Client: My target is a Bacillales protein with a LuxR-type helix-turn-helix domain, and my binder is a nanobody.

Target sequence: MPFLYKLTELGNITFDQLPSRILTRREWEVLQLLADGHNNKSISVRLFVSESTVKNHLSSIMRKLKVNDRTAAVIKALRNNWVS

Starting nanobody: QVQLVESGGGLVRTGGSLRLSCAASGSLASILRAKWYRQAPGLQREWIATINLLGRVTYASSVEGRFTGSRENEETVYLYLNNLEPEDTAVYYCEVLSPETLETYWGQGTQVTVSS

Predicted structure:
């Protein structure tokens, strides 16, 4: 889909509408693990935090990325090449 | 301003090893994801490895088993080049994605020359 890099045909990347600096390092780690297919329990084990902490991070990610669920967060991250 | 510095290149004999490093410095010095590329004279730039935030590495088939990528920390990644052959001669580049800007940055490259 060519539109991930062409969300603005004028060359300005739509990332300025998403202030990309607002995800914390921990939130980026959670998002990468979501993209790898891990559930909240697996993420909590891998990051040595509680599942409640993972849920809080996921809620923050969804709010900051302006998406309504975890699948949408992962899709946005993959289509923007933020995770791999 | 963000600067990327590749280093560790040089001249080695066939079968030799080198460690390349890619270090982000200046403002916003952090690496969300790094990619290593190389470019031999007259050829197109070739992707060789991707190192994600968690340190997982994927490789191009041309180097799998001989090259090893790793993440040292948030600012620095390495590429270990083992069992080098003359066809590995190239300028090696890193491209990094900044979590602060969500933009990619390229270093100026480091020359690797493998003699027979």
């Amino acid at each position: 889909m060519p539109f991930l890099y062409k969300l603005t045909e004028l060359g300005n990347i739509t990332f300025d509408q998403l202030p990309s600096r607002i995800l914390t390092r921990r939130e980026w780690e959670v998002l990468q693990l979501l993209a790898d297919g891990h559930n909240n329990k697996s993420i909590s084990v891998r990051l040595f935090v509680s599942e409640s902490t993972v849920k809080n991070h996921l809620s923050s990610i969804m709010r900051k990325l302006k998406v309504n669920d975890r699948t949408a967060a992962v899709i946005k991250a993959l289509r923007n090449n933020w995770v791999s | 301003q963000v600067q990327l510095v590749e280093s560790g290149g040089g001249l080695v004999r066939t079968g030799g090893s080198l460690r390349l490093s890619c270090a982000a410095s200046g403002s916003l010095a952090s690496i969300l994801r790094a990619k290593w590329y190389r470019q031999a004279p007259g050829l197109q730039r070739e992707w060789i490895a991707t190192i994600n935030l968690l340190g997982r590495v994927t490789y191009a088939s041309s180097v799998e088993g001989r090259f090893t990528g790793s993440r040292e920390n948030e600012e620095t990644v390495y590429l270990y080049l083992n069992n080098l052959e003359p066809e590995d001669t190239a300028v090696y580049y890193c491209e990094v994605l900044s979590p602060e800007t969500l933009e990619t940055y390229w270093g100026q490259g480091t020359q690797v020359t493998v003699s027979s």

Where is the site?

Consultant: It spans a target helix bearing Arg25, Trp28, Glu29, Gln32, Leu33 and Asp36, plus loop residues Ile22, Leu23 and Asn81 to Ser84. Numbering is sequential along each chain, not an antibody scheme. All structures and binding effects here are predictions, not experimental findings.

Client: What is your verdict on p.Asn52Leu + p.Leu53Gly: help, hindrance or neither?

Consultant: A large predicted hindrance. In the binder's CDR2, Asn52 rests against target Gln32, and Leu53 against Trp28 and Glu29. The variant has no reliable pose, so I can only infer that losing a polar amide or a hydrophobic side chain is costly.

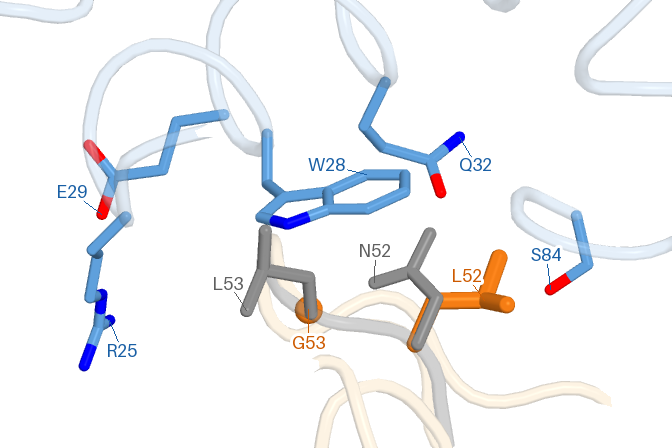
p.Asn52Leu + p.Leu53Gly overlaid on the earlier pose near target Trp28, Glu29 and Gln32, with old side chains gray, new ones orange and target residues blue. In every panel, a dashed line is a polar contact in that particular model; a bond that most other predictions lack is treated as absent in the text.

Client: Does p.Leu53Ala + p.Glu100Tyr enhance binding?

Consultant: No, it reduces predicted binding. Ala53 gains a backbone hydrogen bond to target Arg25 but gives up leucine's packing. In CDR3, Tyr100 packs and hydrogen-bonds with target Arg21, where glutamate had no steady partner. The binder shifts and loses other contacts, which may outweigh these gains.

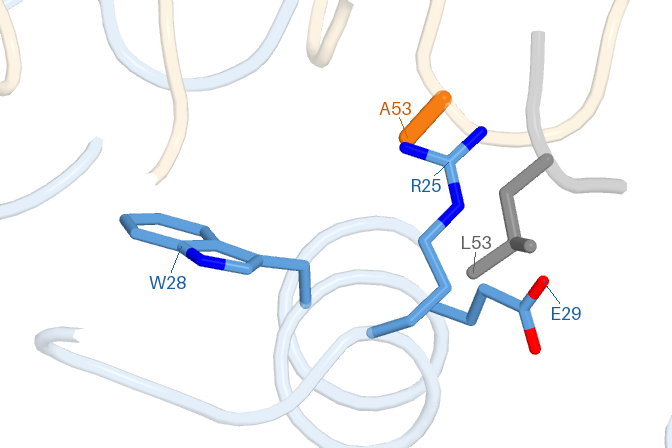
p.Leu53Ala beside target Arg25, Trp28 and Glu29.

Client: With p.Leu53His + p.Thr101Trp, does the binder become less sticky?

Consultant: Yes, far less in the prediction, with no dependable pose. A polar ring may substitute poorly for Leu53 against target Trp28, though the bulky tryptophan at a previously unengaged CDR3 position could also be responsible.

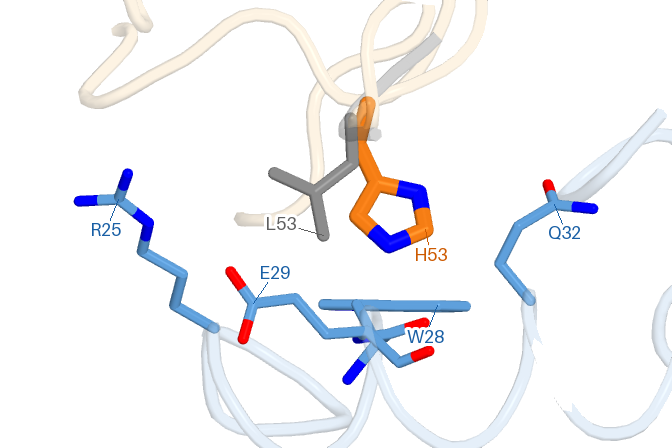
p.Leu53His near target Trp28, Glu29 and Gln32.

Client: Is p.Leu32Phe + p.Leu102Phe an upgrade?

Consultant: No, a steep predicted downgrade. Binder Leu32 in CDR1 and Leu102 in CDR3 both nestle against target Trp28 and Trp82. Phenylalanines keep the hydrophobic character, but two rigid rings may crowd that space; no convincing pose emerges to confirm it.

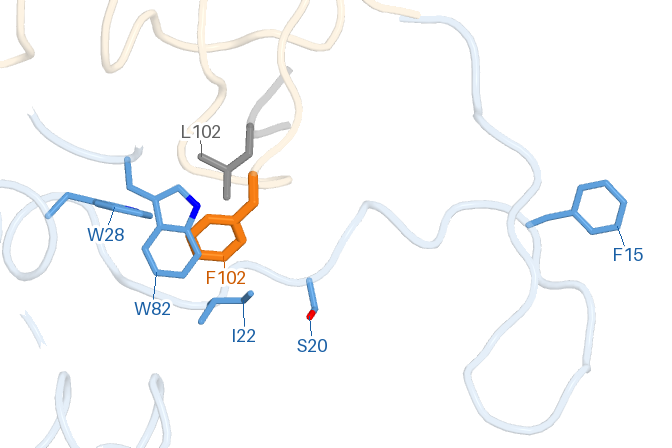
p.Leu102Phe with target Ile22, Trp28 and Trp82.

Client: How would you classify binding with p.Arg56Asn + p.Leu102Lys?

Consultant: Sharply decreased, as modelled, with the pose uncertain. Binder Arg56 in CDR2 forms a salt bridge with target Asp36 and a hydrogen bond to the Ser84 backbone. Asparagine lacks its charge and reach, while lysine puts a charge where Leu102 covers the tryptophans. Either could hurt.

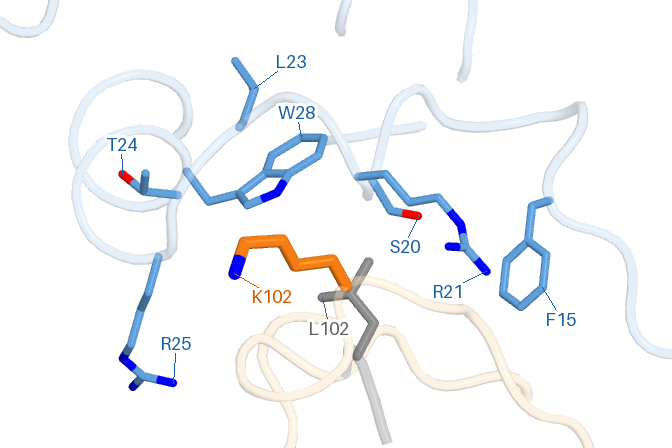
p.Leu102Lys near target Leu23, Arg25 and Trp28.

Client: Does p.Leu32Tyr + p.Thr50His help or hinder?

Consultant: It is predicted to hinder greatly. Both replacements add bulk, one against target Trp28 and Trp82, the other where binder Thr50 only grazes target Ser84. Crowding is plausible, but there is no trustworthy pose to inspect.

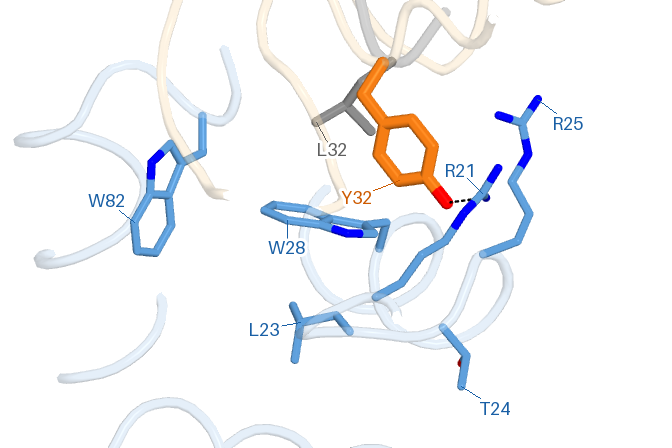
p.Leu32Tyr near target Arg25, Trp28 and Trp82.

Client: Is binding enhanced by p.Leu53Ile + p.Glu100Leu?

Consultant: Yes, predicted binding improves, making this the best design so far. Ile53 keeps target Trp28 and Glu29 and adds Arg25 and Gln32, so its branched shape seems to suit the helix. Leu100 merely brushes target Ile22, though removing a charge could also matter. The pose shifts, taking binder Leu32 off Trp82.

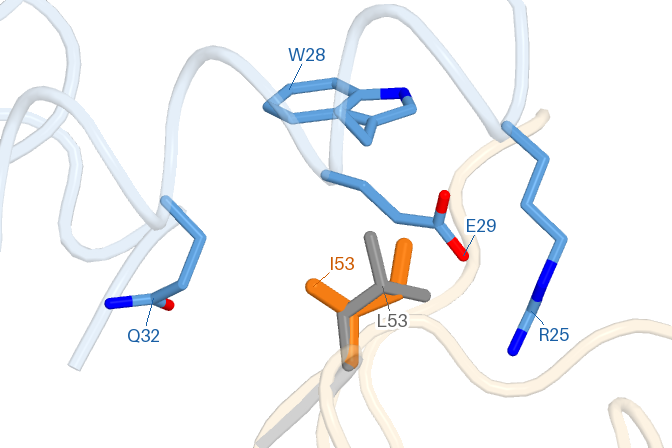
p.Leu53Ile among target Arg25, Trp28, Glu29 and Gln32, with the old binder overlaid on the new pose.

Client: Does p.Leu32Ala + p.Ile53Lys make that design less sticky?

Consultant: Yes, much less by prediction, and no pose is credible. Alanine probably offers target Trp28 too little surface, while lysine replaces Ile53's compact packing with a flexible positive side chain near target Arg25.

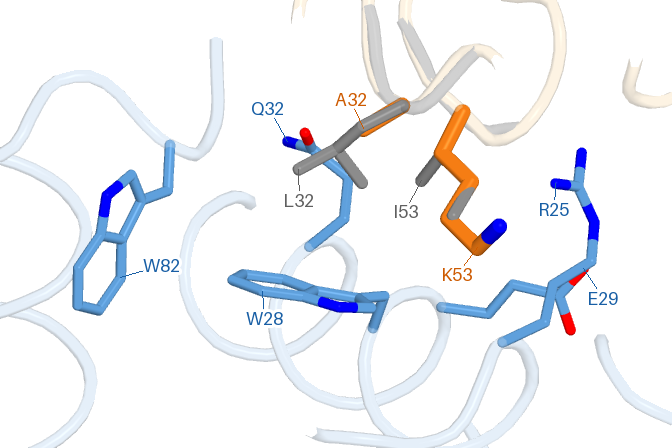
p.Leu32Ala + p.Ile53Lys overlaid on the earlier pose near target Arg25, Trp28 and Trp82.

Client: Is p.Leu32Phe + p.Arg33Asn an upgrade on the best design so far?

Consultant: No, a computed downgrade. In a shifted pose, Phe32 reaches both target tryptophans, where leucine reaches only Trp28. Its CDR1 neighbor Asn33 hydrogen-bonds to the target backbone at Trp82, replacing arginine's bond at Asn81. These contacts don't explain the decline.

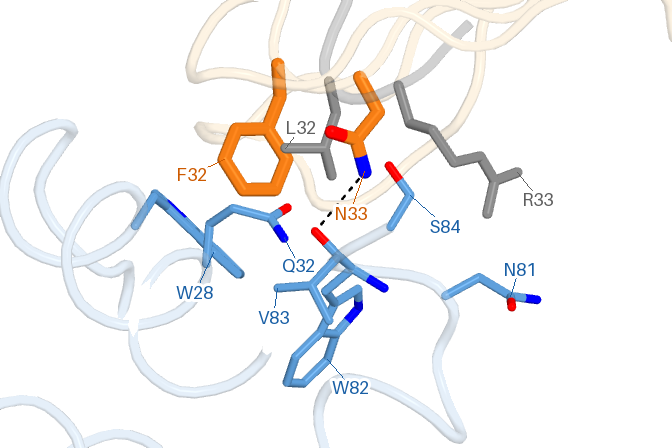
p.Leu32Phe + p.Arg33Asn beside target Trp28, Asn81 and Trp82.

Client: Is binding increased, decreased or unchanged with p.Leu28Asp + p.Pro99Tyr?

Consultant: Increased, in the prediction, so both replacements carry forward. In CDR3, Pro99 only skims target Ile22 and Trp28, whereas Tyr99 lies against Arg25 and Trp28, both good partners for an aromatic ring. The pose adjusts and binder Leu32 regains Trp82. Binder position 28 has no steady contact either way, so tyrosine is the likelier contributor, though not isolated.

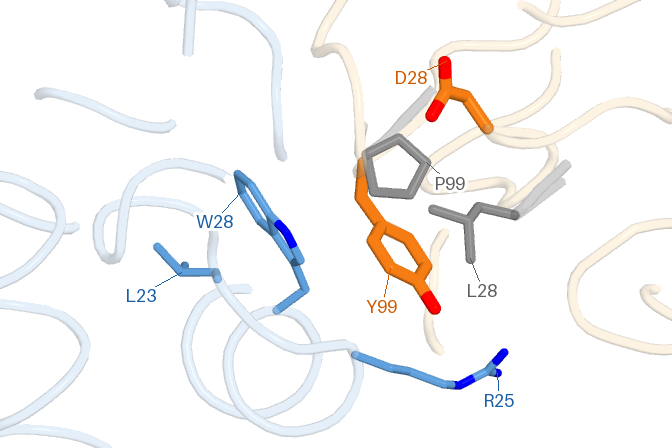
p.Leu28Asp + p.Pro99Tyr with target Leu23, Arg25 and Trp28.

Client: Your verdict on p.Arg33Pro + p.Ile53Leu?

Consultant: A major predicted hindrance. Pro33 loses the hydrogen bond to target Asn81 and may distort CDR1. Leu53 keeps target Glu29 and Gln32 but releases Arg25 and Trp28. The binder moves, and although Tyr99 finds the Trp82 backbone, Leu32 leaves both tryptophans.

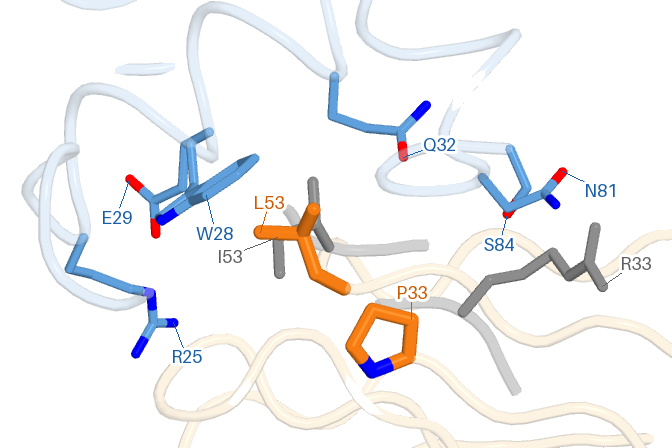
p.Arg33Pro + p.Ile53Leu near target Trp28, Glu29, Gln32 and Asn81.

Client: Does p.Arg56Ile + p.Leu102Gly enhance binding?

Consultant: No, modelled binding falls steeply. Ile56 scarcely meets target Asp36 and cannot form arginine's salt bridge or hydrogen bond. Gly102 abandons the tryptophans. In the shifted pose, binder Asp28 and Leu100 engage target Arg21, apparently without compensating.

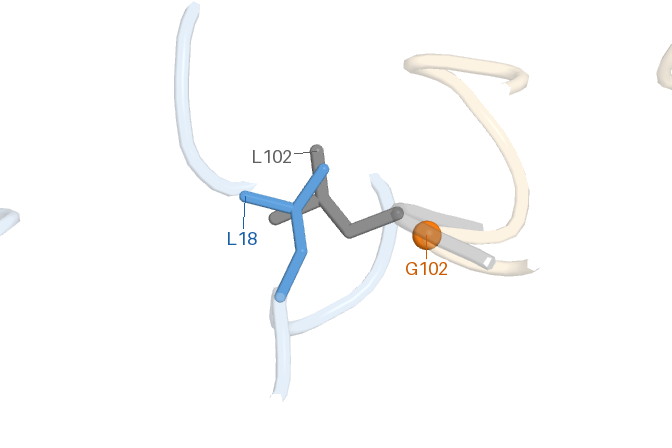
p.Leu102Gly near target Leu18, with the old binder overlaid on the new pose.

Client: With p.Leu100Gln + p.Leu102Gln, is the binder less sticky?

Consultant: Yes, it is expected to be far less sticky. Position 100 brushes target Ile22 as before, but Gln102 loses Trp28 and Trp82 and only grazes Ile22. Glutamine is near leucine in size, which suggests that hydrophobic character matters here.

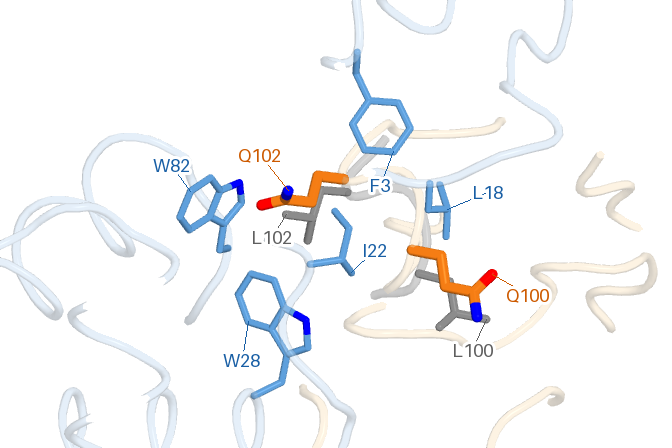
p.Leu100Gln + p.Leu102Gln near target Ile22, Trp28 and Trp82, with the old binder overlaid on the new pose.

Client: Would p.Arg33Asn + p.Leu102Gly be an upgrade?

Consultant: No, a predicted downgrade. Asn33 preserves the bond to target Asn81, but Gly102 trades the tryptophans for faint contact with target Gln17 to Ser20. The shifted binder gains interactions, including a salt bridge from Asp28 to target Arg21, yet the lost packing seems to matter more.

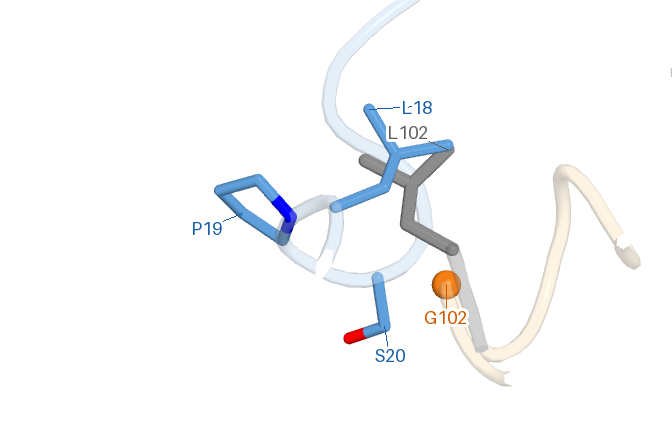
p.Leu102Gly beside target Leu18, Pro19 and Ser20, with the old binder overlaid on the new pose.

Client: How do you classify p.Arg33Leu + p.Val57Thr?

Consultant: Predicted binding is increased, and this becomes the best design so far. Binder Leu33 exchanges the Asn81 hydrogen bond for packing on target Trp82 and Val83, a natural hydrophobic match. Binder Asn52 gains hydrogen bonds to target Gln32 and the Ser84 backbone. Position 57 makes no steady contact before or after, though it could act indirectly.

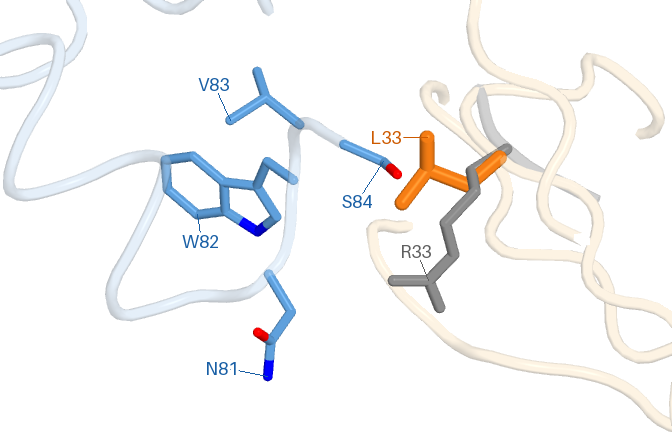
p.Arg33Leu beside target Asn81, Trp82 and Val83.

Client: Is p.Leu54Ser + p.Tyr99Thr a help or a hindrance?

Consultant: A hindrance, as computed. In CDR2, Leu54 covers target Glu29, Gln32 and Leu33, which the small, polar serine lets go. Thr99 retains Trp28 and adds a backbone hydrogen bond there, but loses Arg25. Binder Asn52 and Ile53 also lose hydrogen bonds to the helix.

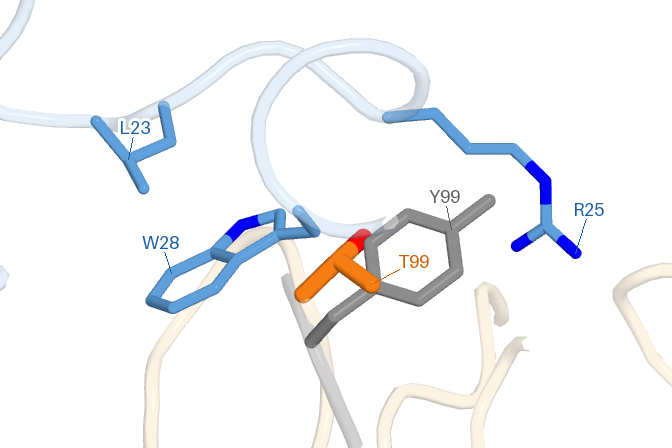
p.Tyr99Thr beside target Leu23, Arg25 and Trp28.

Client: Does p.Leu54Ser + p.Leu102Tyr improve binding?

Consultant: No, predicted binding drops heavily, and no reliable pose remains. Leu54's packing is again removed. As this fares worse than the previous step, tyrosine may also fit poorly in Leu102's place against the target tryptophans.

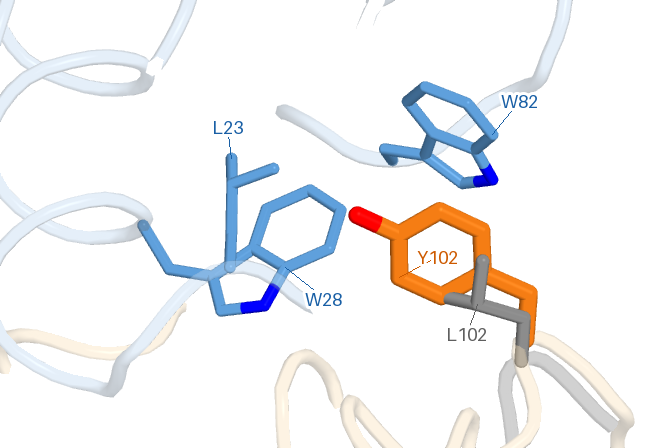
p.Leu102Tyr overlaid on the earlier pose near target Leu23, Trp28 and Trp82.

Client: Does p.Leu33Asn + p.Tyr99Ala leave the binder less sticky?

Consultant: Yes, less sticky in the prediction. Asn33 swaps packing on target Trp82 and Val83 for a hydrogen bond to the Trp82 backbone, and Ala99 only skims Ile22 and Trp28. Hydrogen bonds to the helix appear from CDR1 and vanish from CDR2, so reduced packing is the likelier cause.

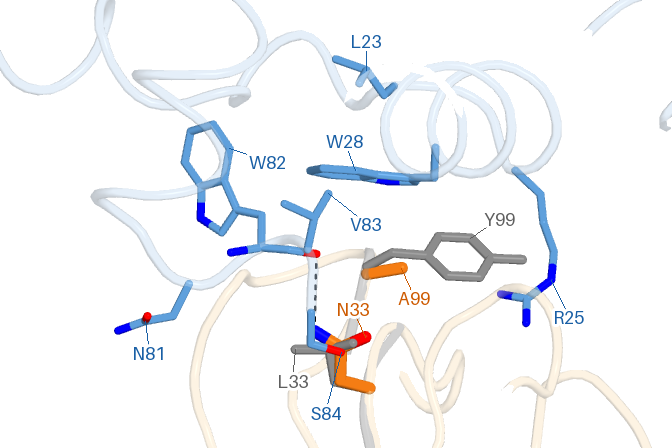
p.Leu33Asn + p.Tyr99Ala with target Arg25, Trp28, Trp82 and Val83.

Client: Which design is best overall?

Consultant: The one carrying p.Leu28Asp + p.Arg33Leu + p.Leu53Ile + p.Val57Thr + p.Pro99Tyr + p.Glu100Leu. It is predicted to bind far better than the start, with a confidently modelled interface.

Its sequence: QVQLVESGGGLVRTGGSLRLSCAASGSDASILLAKWYRQAPGLQREWIATINILGRTTYASSVEGRFTGSRENEETVYLYLNNLEPEDTAVYYCEVLSYLTLETYWGQGTQVTVSS

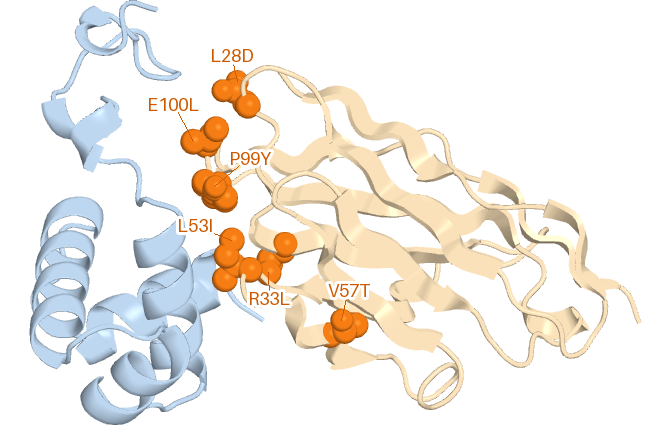
The final complex, with the target pale blue, the binder pale orange and side chains that differ from the start as orange spheres.

Client: What does this target want from a binder?

Consultant: The predictions favor hydrophobic cover for target Trp28 and Trp82: leucines at binder positions 32 and 102, supported by Leu97 on Trp82 and Leu33 on Trp82 and Val83. Along the target helix, they favor branched Ile53, hydrophobic Leu54 and aromatic Tyr99. Polar contacts complete the interface, with binder Asn52 bonding to target Gln32 and Ser84, Arg56 pairing with Asp36, and framework Glu74 with Arg25.

They disfavor shrinking the packing residues or making them polar, putting rings at 32 or 102, and removing Arg56's charge. New hydrogen bonds generally fail to make up for lost packing. Since the replacements all come in pairs, these preferences for individual positions remain inferences.